The starting design is a 67-residue minibinder that lays two helices against a largely helical patch of its target, a resolvase/invertase-type recombinase catalytic domain-containing protein from Hyphomonadaceae. All structures and binding effects here are predicted by computation, not measured in a laboratory.

Starting design: DDDDDDDDSARRRRLRRRLRRIYDIIQRLVRELARLNRAGRDSRRVWRRIQFYLRLDVRVEEALEAL

Target: MKSVNFCGQSGREFKFDRISPDSNWAAQQGIALFVAHTGFGWRIIRIVELDGRTDNVQPIWAWRDAQRYGARAVFFAQCDRILDRKTSIADLRSGLDPVCDTQRASRVA

Predicted structure:
Amino acid sequence: MKSVNFCGQSGREFKFDRISPDSNWAAQQGIALFVAHTGFGWRIIRIVELDGRTDNVQPIWAWRDAQRYGARAVFFAQCDRILDRKTSIADLRSGLDPVCDTQRASRVA
Amino acid sequence: DDDDDDDDSARRRRLRRRLRRIYDIIQRLVRELARLNRAGRDSRRVWRRIQFYLRLDVRVEEALEAL
């Protein structure tokens, strides 16, 4: 639907599409941003790698955890190559300073 | 109970129990999603149910925060 550019630490711009949280975003290959609305734009809550493995459920738990910090929207950028995803995520994480900077989602009992 | 703190505590405990039940439902659905996907079977209905319970999880958590 709507596209927004986010800038990484390197100055590289990454085009993200806002998608419905109800869409099957967890099955895609790329990068998801879980974001909260602000009065002047978006606050990045969490940045998640989507590896396209449909049995990898960690992004679903990451989305649930991000909602605890106010995330209500999902932005997605297609990125099929793993090295590109990891490089881009490091760039974006440094540049956007997400509220949640946890590695893999780890549920504490 | 003897005071207002005990009433809030009871409401808080009920909401936390509801959050635990929702978590358990989501966990079972997430396991089923993974199972269907590994088997190459249609998982769209399970995905929609997961999203429903994630929305409910948010609403219950917001109610808990308002106490």

On the binder's first helix, Tyr23, Ile26 and Gln27 gather around target Trp61, while Val30 rests on target Val57 and Ile60. On the second, Trp47 lies against the target's stretch from Asp22 to Ala26, and Asp57, Glu61 and Glu62 face target arginines. Each step makes substitutions in the template, meaning the best binder design so far.

Is leucine 15 to arginine, with alanine 34 to tyrosine, a favourable change for binding?

Prediction: No, highly unfavourable. In the template, Leu15 has no steady contact with the target, and Ala34 sits against target Asp55. The variant cannot be placed with confidence. A tyrosine ring may be too large for alanine's space, although the arginine could also contribute.

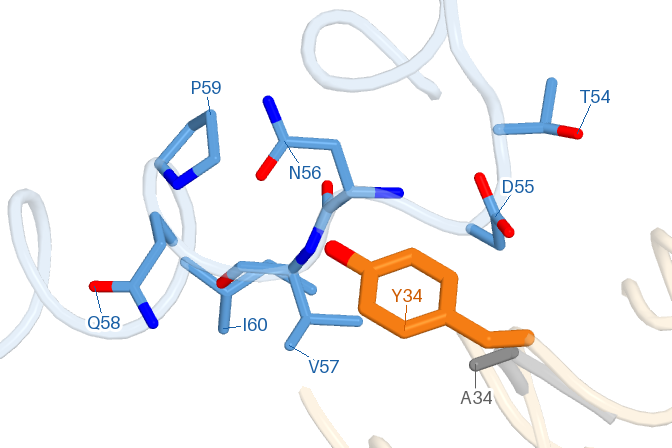
Alanine 34 to tyrosine, overlaid on the template's pose near target Asp55 and Val57, with the old side chain gray, the new one orange and target residues blue. The close-ups each come from a single predicted structure, whose polar contacts are dashed; the description keeps to bonds found in a majority of the models.

Is isoleucine 26 to serine, with glutamate 62 to aspartate, an upgrade?

Prediction: No, a steep downgrade. Binder Ile26 leans on target Trp61, and Glu62 forms a salt bridge with target Arg72. No reliable pose remains after the change. Serine offers an aromatic ring little nonpolar surface, and aspartate has a shorter reach, so either could be responsible.

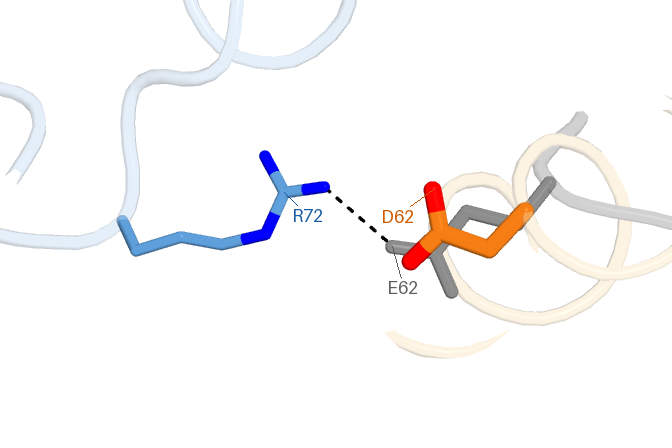
Glutamate 62 to aspartate, beside target Arg72.

Does arginine 38 to glutamate, with arginine 55 to leucine, make the binder stick better?

Prediction: No, expected binding is far worse. The template's Arg38 lies against target Asp55, and its Arg55 pairs with target Asp22. The variant's placement is uncertain. Repulsion between the new glutamate and target Asp55 is a plausible cause, though that substitution is not tested alone.

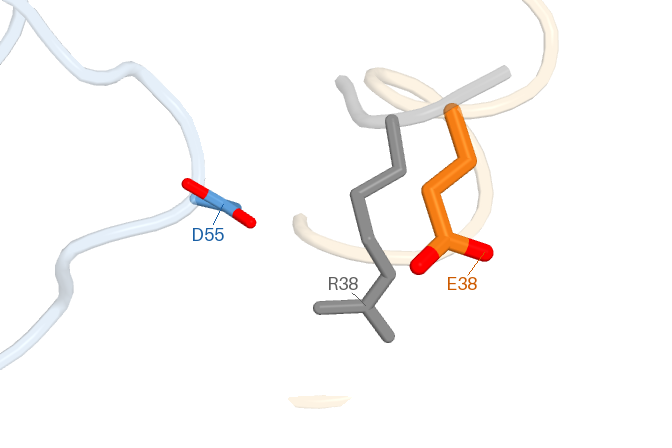
Arginine 38 to glutamate, overlaid on the template's pose beside target Asp55.

Is leucine 33 to tyrosine, with arginine 55 to aspartate, a gain or a loss?

Prediction: Seemingly a gain. Binder Leu33 only grazes target Ile60, whereas Tyr33 packs against both Ile60 and Asn24 of the target and hydrogen bonds to the latter. Binder Trp47 also gains a hydrogen bond to the backbone of target Pro21. Binder position 55 gives up its salt bridge with target Asp22 and keeps no steady contact. Tyrosine's ring and polar tip appear to outweigh that loss, and both substitutions enter the template.

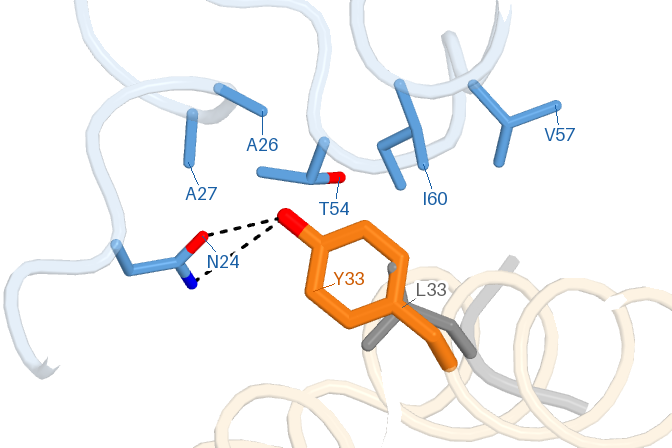
Leucine 33 to tyrosine, with target Asn24 and Ile60.

Compared with this new template, does tyrosine 23 to phenylalanine, with asparagine 37 to phenylalanine, improve binding?

Prediction: No, modelled binding declines sharply. Binder Tyr23 contacts target Trp61 and Arg64, while Asn37 hydrogen bonds to the backbone of target Thr54. Phenylalanine keeps the ring at 23 but offers no polar group at either position, which may be why no convincing pose emerges.

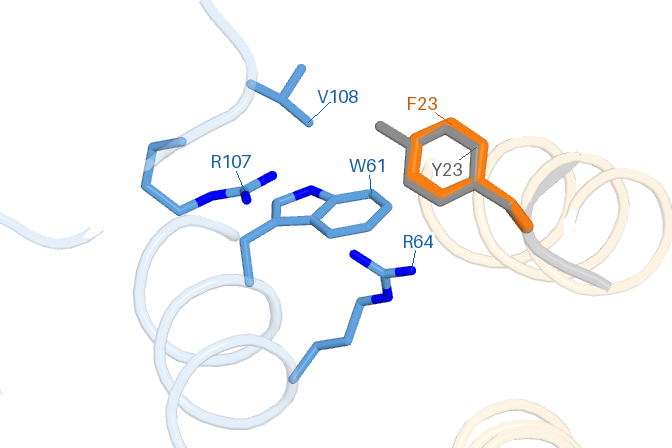
Tyrosine 23 to phenylalanine, overlaid on the template's pose near target Trp61 and Arg64.

Is leucine 54 to valine, with aspartate 57 to tyrosine, a favourable change?

Prediction: No, strongly unfavourable. The template holds target Arg64 through packing from Leu54 and a salt bridge from Asp57, which also pairs with target Arg68. The variant has no dependable pose. Shortening one side chain and removing the other's charge probably undoes this arrangement.

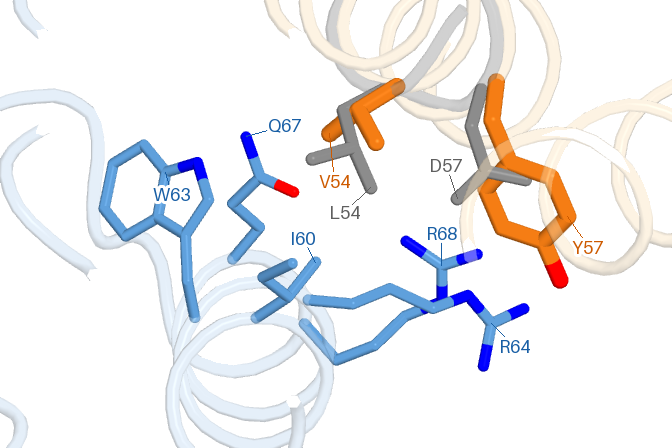
Leucine 54 to valine and aspartate 57 to tyrosine, overlaid on the template's pose near target Arg64 and Arg68.

Is tyrosine 23 to isoleucine, with glutamine 27 to glutamate, an upgrade?

Prediction: No, a downgrade. Binder Ile23 still meets target Arg64 but loses tyrosine's contact with target Trp61. Binder Glu27 touches that tryptophan just as glutamine does. The cost may come from lost aromatic packing, from a charge beside the ring, or from both.

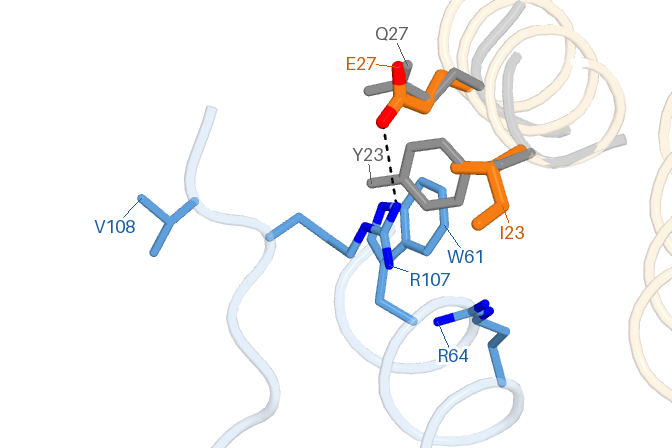
Tyrosine 23 to isoleucine and glutamine 27 to glutamate, near target Trp61 and Arg64.

Does tryptophan 47 to isoleucine, with valine 58 to glutamine, help the binder stick?

Prediction: No, computed binding is much worse. Binder Trp47 spreads across target Asp22 through Ala26 and Ile60, hydrogen bonding to the target backbone at Pro21 and Ser23. Binder Val58 touches target Gln67 and Arg72. Isoleucine has neither tryptophan's broad face nor its ring NH, a likely reason the variant cannot be reliably placed, though the glutamine may share the blame.

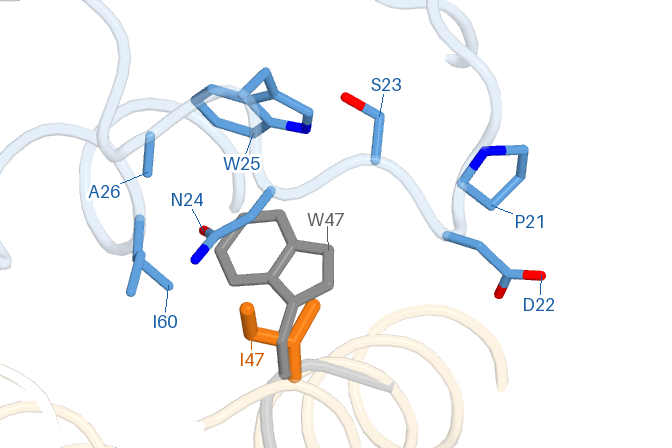
Tryptophan 47 to isoleucine, overlaid on the template's pose by target Pro21 through Ala26 and Ile60.

Is arginine 48 to leucine, with leucine 54 to arginine, a gain or a loss?

Prediction: Seemingly a large loss. The binder takes a different pose, and position 48 loses its faint contact with target Asp22. Where Leu54 rests on target Arg64, the new Arg54 instead pairs with target Asp84, close to the like charge of target Arg81. A positive charge may be unwelcome at the original, arginine-rich site.

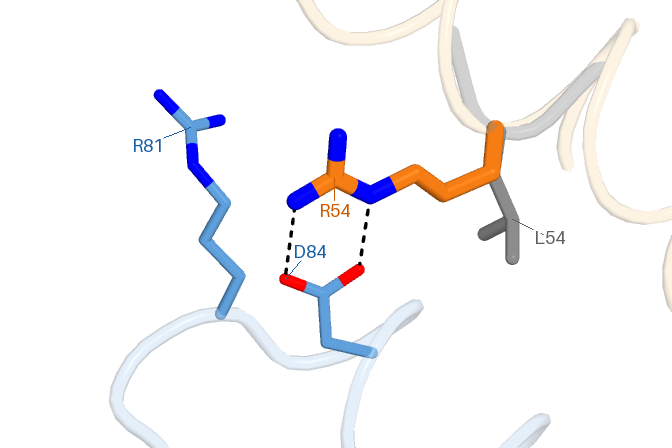
Leucine 54 to arginine near target Arg81 and Asp84, with the old binder overlaid on the new pose.

Against the template, does arginine 48 to lysine, with valine 58 to tyrosine, improve binding?

Prediction: No, expected binding falls steeply. Binder Arg48 only brushes target Asp22, and lysine preserves its charge. Suspicion therefore falls more on tyrosine, which may not fit where Val58 meets target Gln67 and Arg72, but there is no trustworthy pose to confirm this.

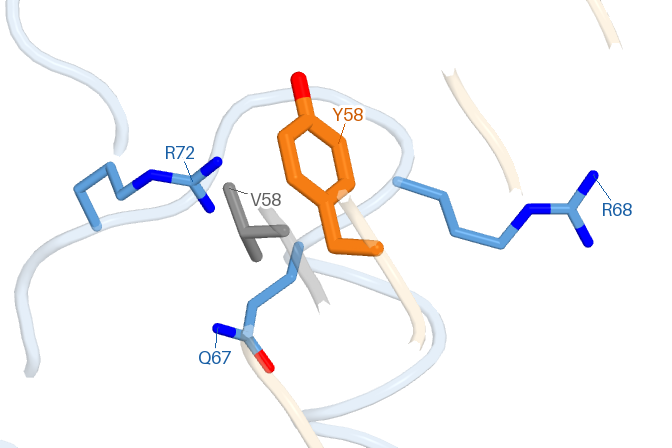
Valine 58 to tyrosine, with target Gln67, Arg68 and Arg72.

Is tyrosine 33 to leucine, with asparagine 37 to arginine, a favourable change?

Prediction: No, very unfavourable. The binder gives up the side chains that hydrogen bond to target Asn24 and the backbone of target Thr54, and its placement becomes unclear. Since the starting design finds a pose with Leu33, replacing Asn37 with a long, charged arginine probably adds to the damage.

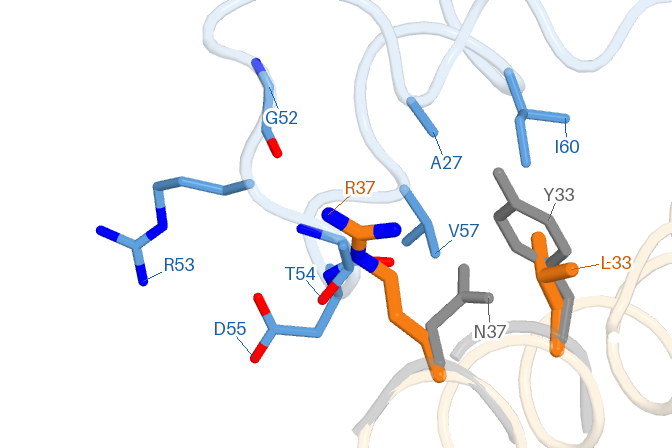
Tyrosine 33 to leucine and asparagine 37 to arginine, overlaid on the template's pose near target Thr54 and Ile60.

Is tyrosine 23 to tryptophan, with valine 30 to leucine, an upgrade?

Prediction: No, a severe downgrade. The template's Tyr23 and Val30 both touch target Trp61, with Val30 also nestled against target Val57 and Ile60. Both replacements are larger and may overfill a close fit, although the variant yields no firm pose to inspect.

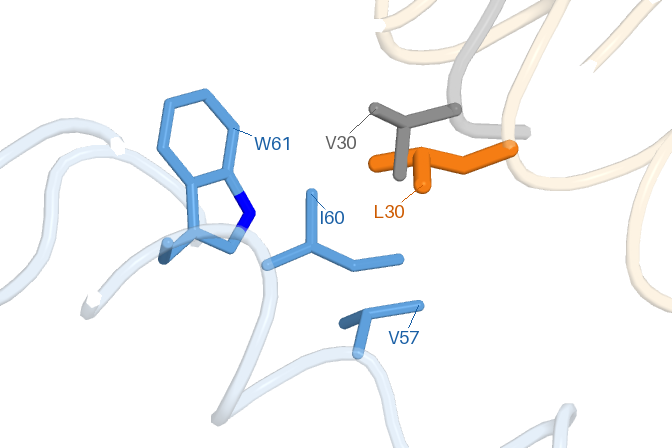
Valine 30 to leucine, with target Val57, Ile60 and Trp61.

Does glutamate 61 to glutamine, with glutamate 62 to glutamine, make the binder stick better?

Prediction: No, modelled binding stays roughly where it is. Binder Gln61 keeps glutamate's packing against target Arg68 and adds a hydrogen bond, while Gln62 trades a salt bridge with target Arg72 for a glancing contact. The effects may cancel, or these charges may matter little. The template keeps its glutamates.

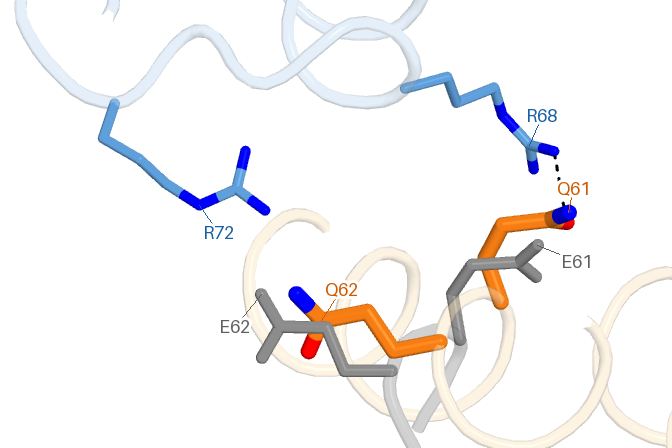
Glutamates 61 and 62 to glutamine, beside target Arg68 and Arg72.

Is serine 43 to threonine, with glutamine 51 to alanine, a gain or a loss?

Prediction: Seemingly a heavy loss. Binder position 43, in a loop, skims target Asn24 either way. Binder Gln51 lightly touches target Pro21 and Trp63, whereas Ala51 sits against target Asp22. Binder Trp47 also loses its hydrogen bond to the backbone of target Pro21. These modest shifts do not fully explain so large a drop.

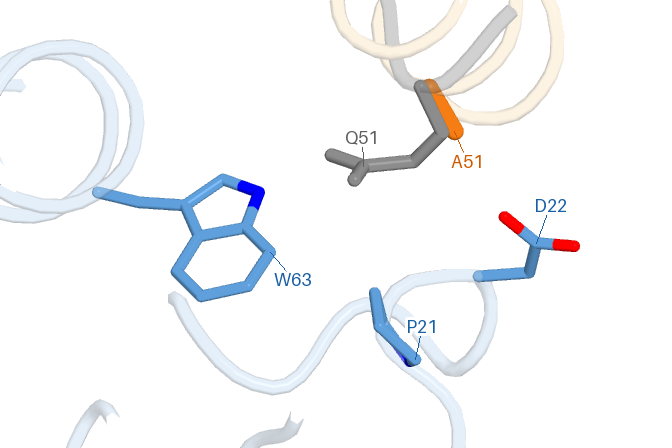
Glutamine 51 to alanine, with target Pro21, Asp22 and Trp63.

Compared with the template, does glutamine 51 to methionine, with glutamate 61 to aspartate, improve binding?

Prediction: Yes, computed binding improves. Binder Met51 packs against target Trp63, which glutamine hardly reaches, and a flexible, nonpolar side chain generally suits an aromatic face. Binder Asp61 keeps the packing against target Arg68 and adds a salt bridge that the template lacks. Either may supply the gain, and both are carried forward.

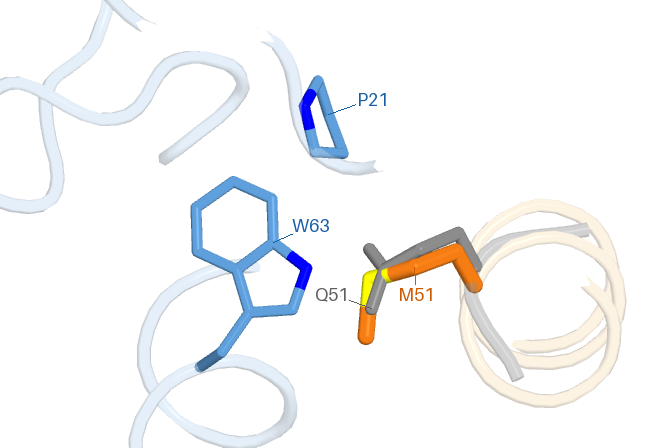
Glutamine 51 to methionine, with target Pro21 and Trp63.

Is aspartate 1 to asparagine, with serine 43 to phenylalanine, a favourable change?

Prediction: No, unfavourable. Binder position 1 makes no lasting target contact in either form. Phe43 packs against target Asn24, which serine only skims, but binder Arg38 loses its contact with target Asp55. The bulky ring may gain its contact by unsettling a neighbouring one.

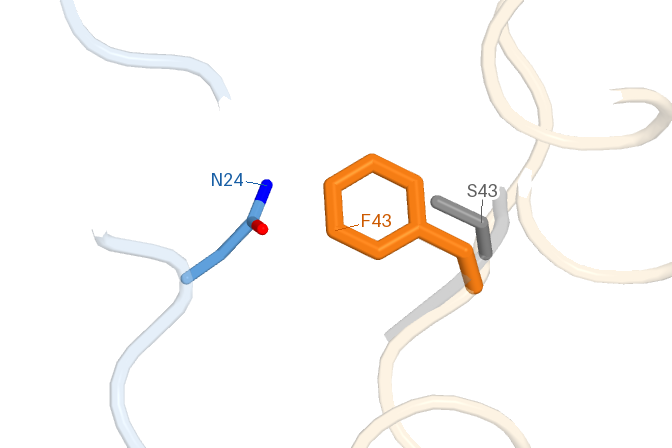
Serine 43 to phenylalanine, beside target Asn24.

Is glutamine 27 to methionine, with leucine 64 to tyrosine, an upgrade?

Prediction: No, a major downgrade. Binder Gln27 rests on target Trp61, whereas Met27 scarcely meets it. Binder position 64 has no steady target contact before or after. Looser packing at the tryptophan may contribute, but the contacts leave the size of the loss unexplained.

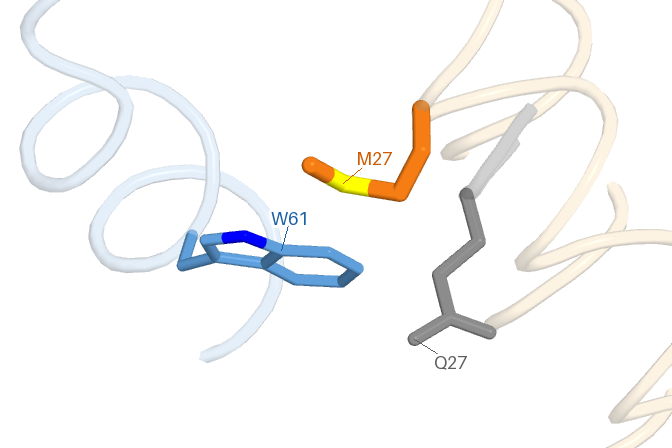
Glutamine 27 to methionine, beside target Trp61.

The best design overall carries leucine 33 to tyrosine, glutamine 51 to methionine, arginine 55 to aspartate and glutamate 61 to aspartate. It is predicted to bind far better than the starting design, with a confidently modelled interface.

Final design: DDDDDDDDSARRRRLRRRLRRIYDIIQRLVREYARLNRAGRDSRRVWRRIMFYLDLDVRVDEALEAL

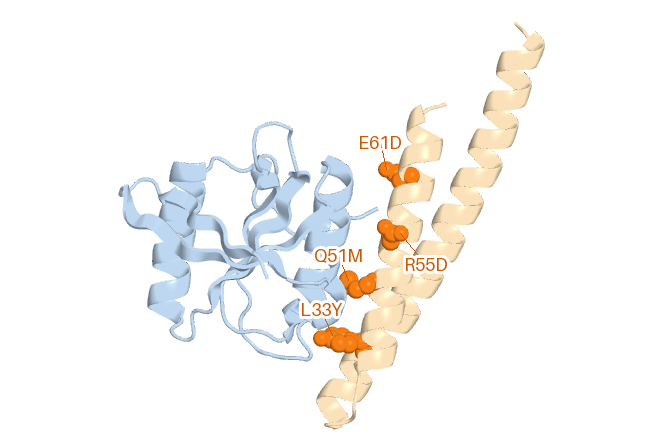
The final complex, with the target pale blue, the binder pale orange and side chains that differ from the start as orange spheres.

The predictions favour a binder that covers the target's exposed nonpolar side chains and borders them with hydrogen bonds. On the first helix, that means aromatic Tyr23, nonpolar Ile26, neutral Gln27 and compact Val30 around target Trp61, with Tyr33 reaching target Asn24 and Asn37 bonding to the backbone of target Thr54. On the second, it means broad Trp47 against target Pro21 through Ala26, flexible Met51 on target Trp63, Leu54 on target Arg64 and small Val58 by target Gln67. Acidic side chains at binder positions 57 and 61 complement target Arg64 and Arg68, although binder positions 61 and 62 together tolerate glutamine, and the salt bridge from binder position 55 appears dispensable.

The predictions weigh against extra bulk at binder positions 30, 34, 43 and 58, smaller side chains at 26, 47 and 51, and replacing Asn37 or Asp57. They also disfavour an acid at binder position 38 or a base at 54, each facing a like charge on the target. Because the substitutions come in pairs, each preference for a single position remains an inference.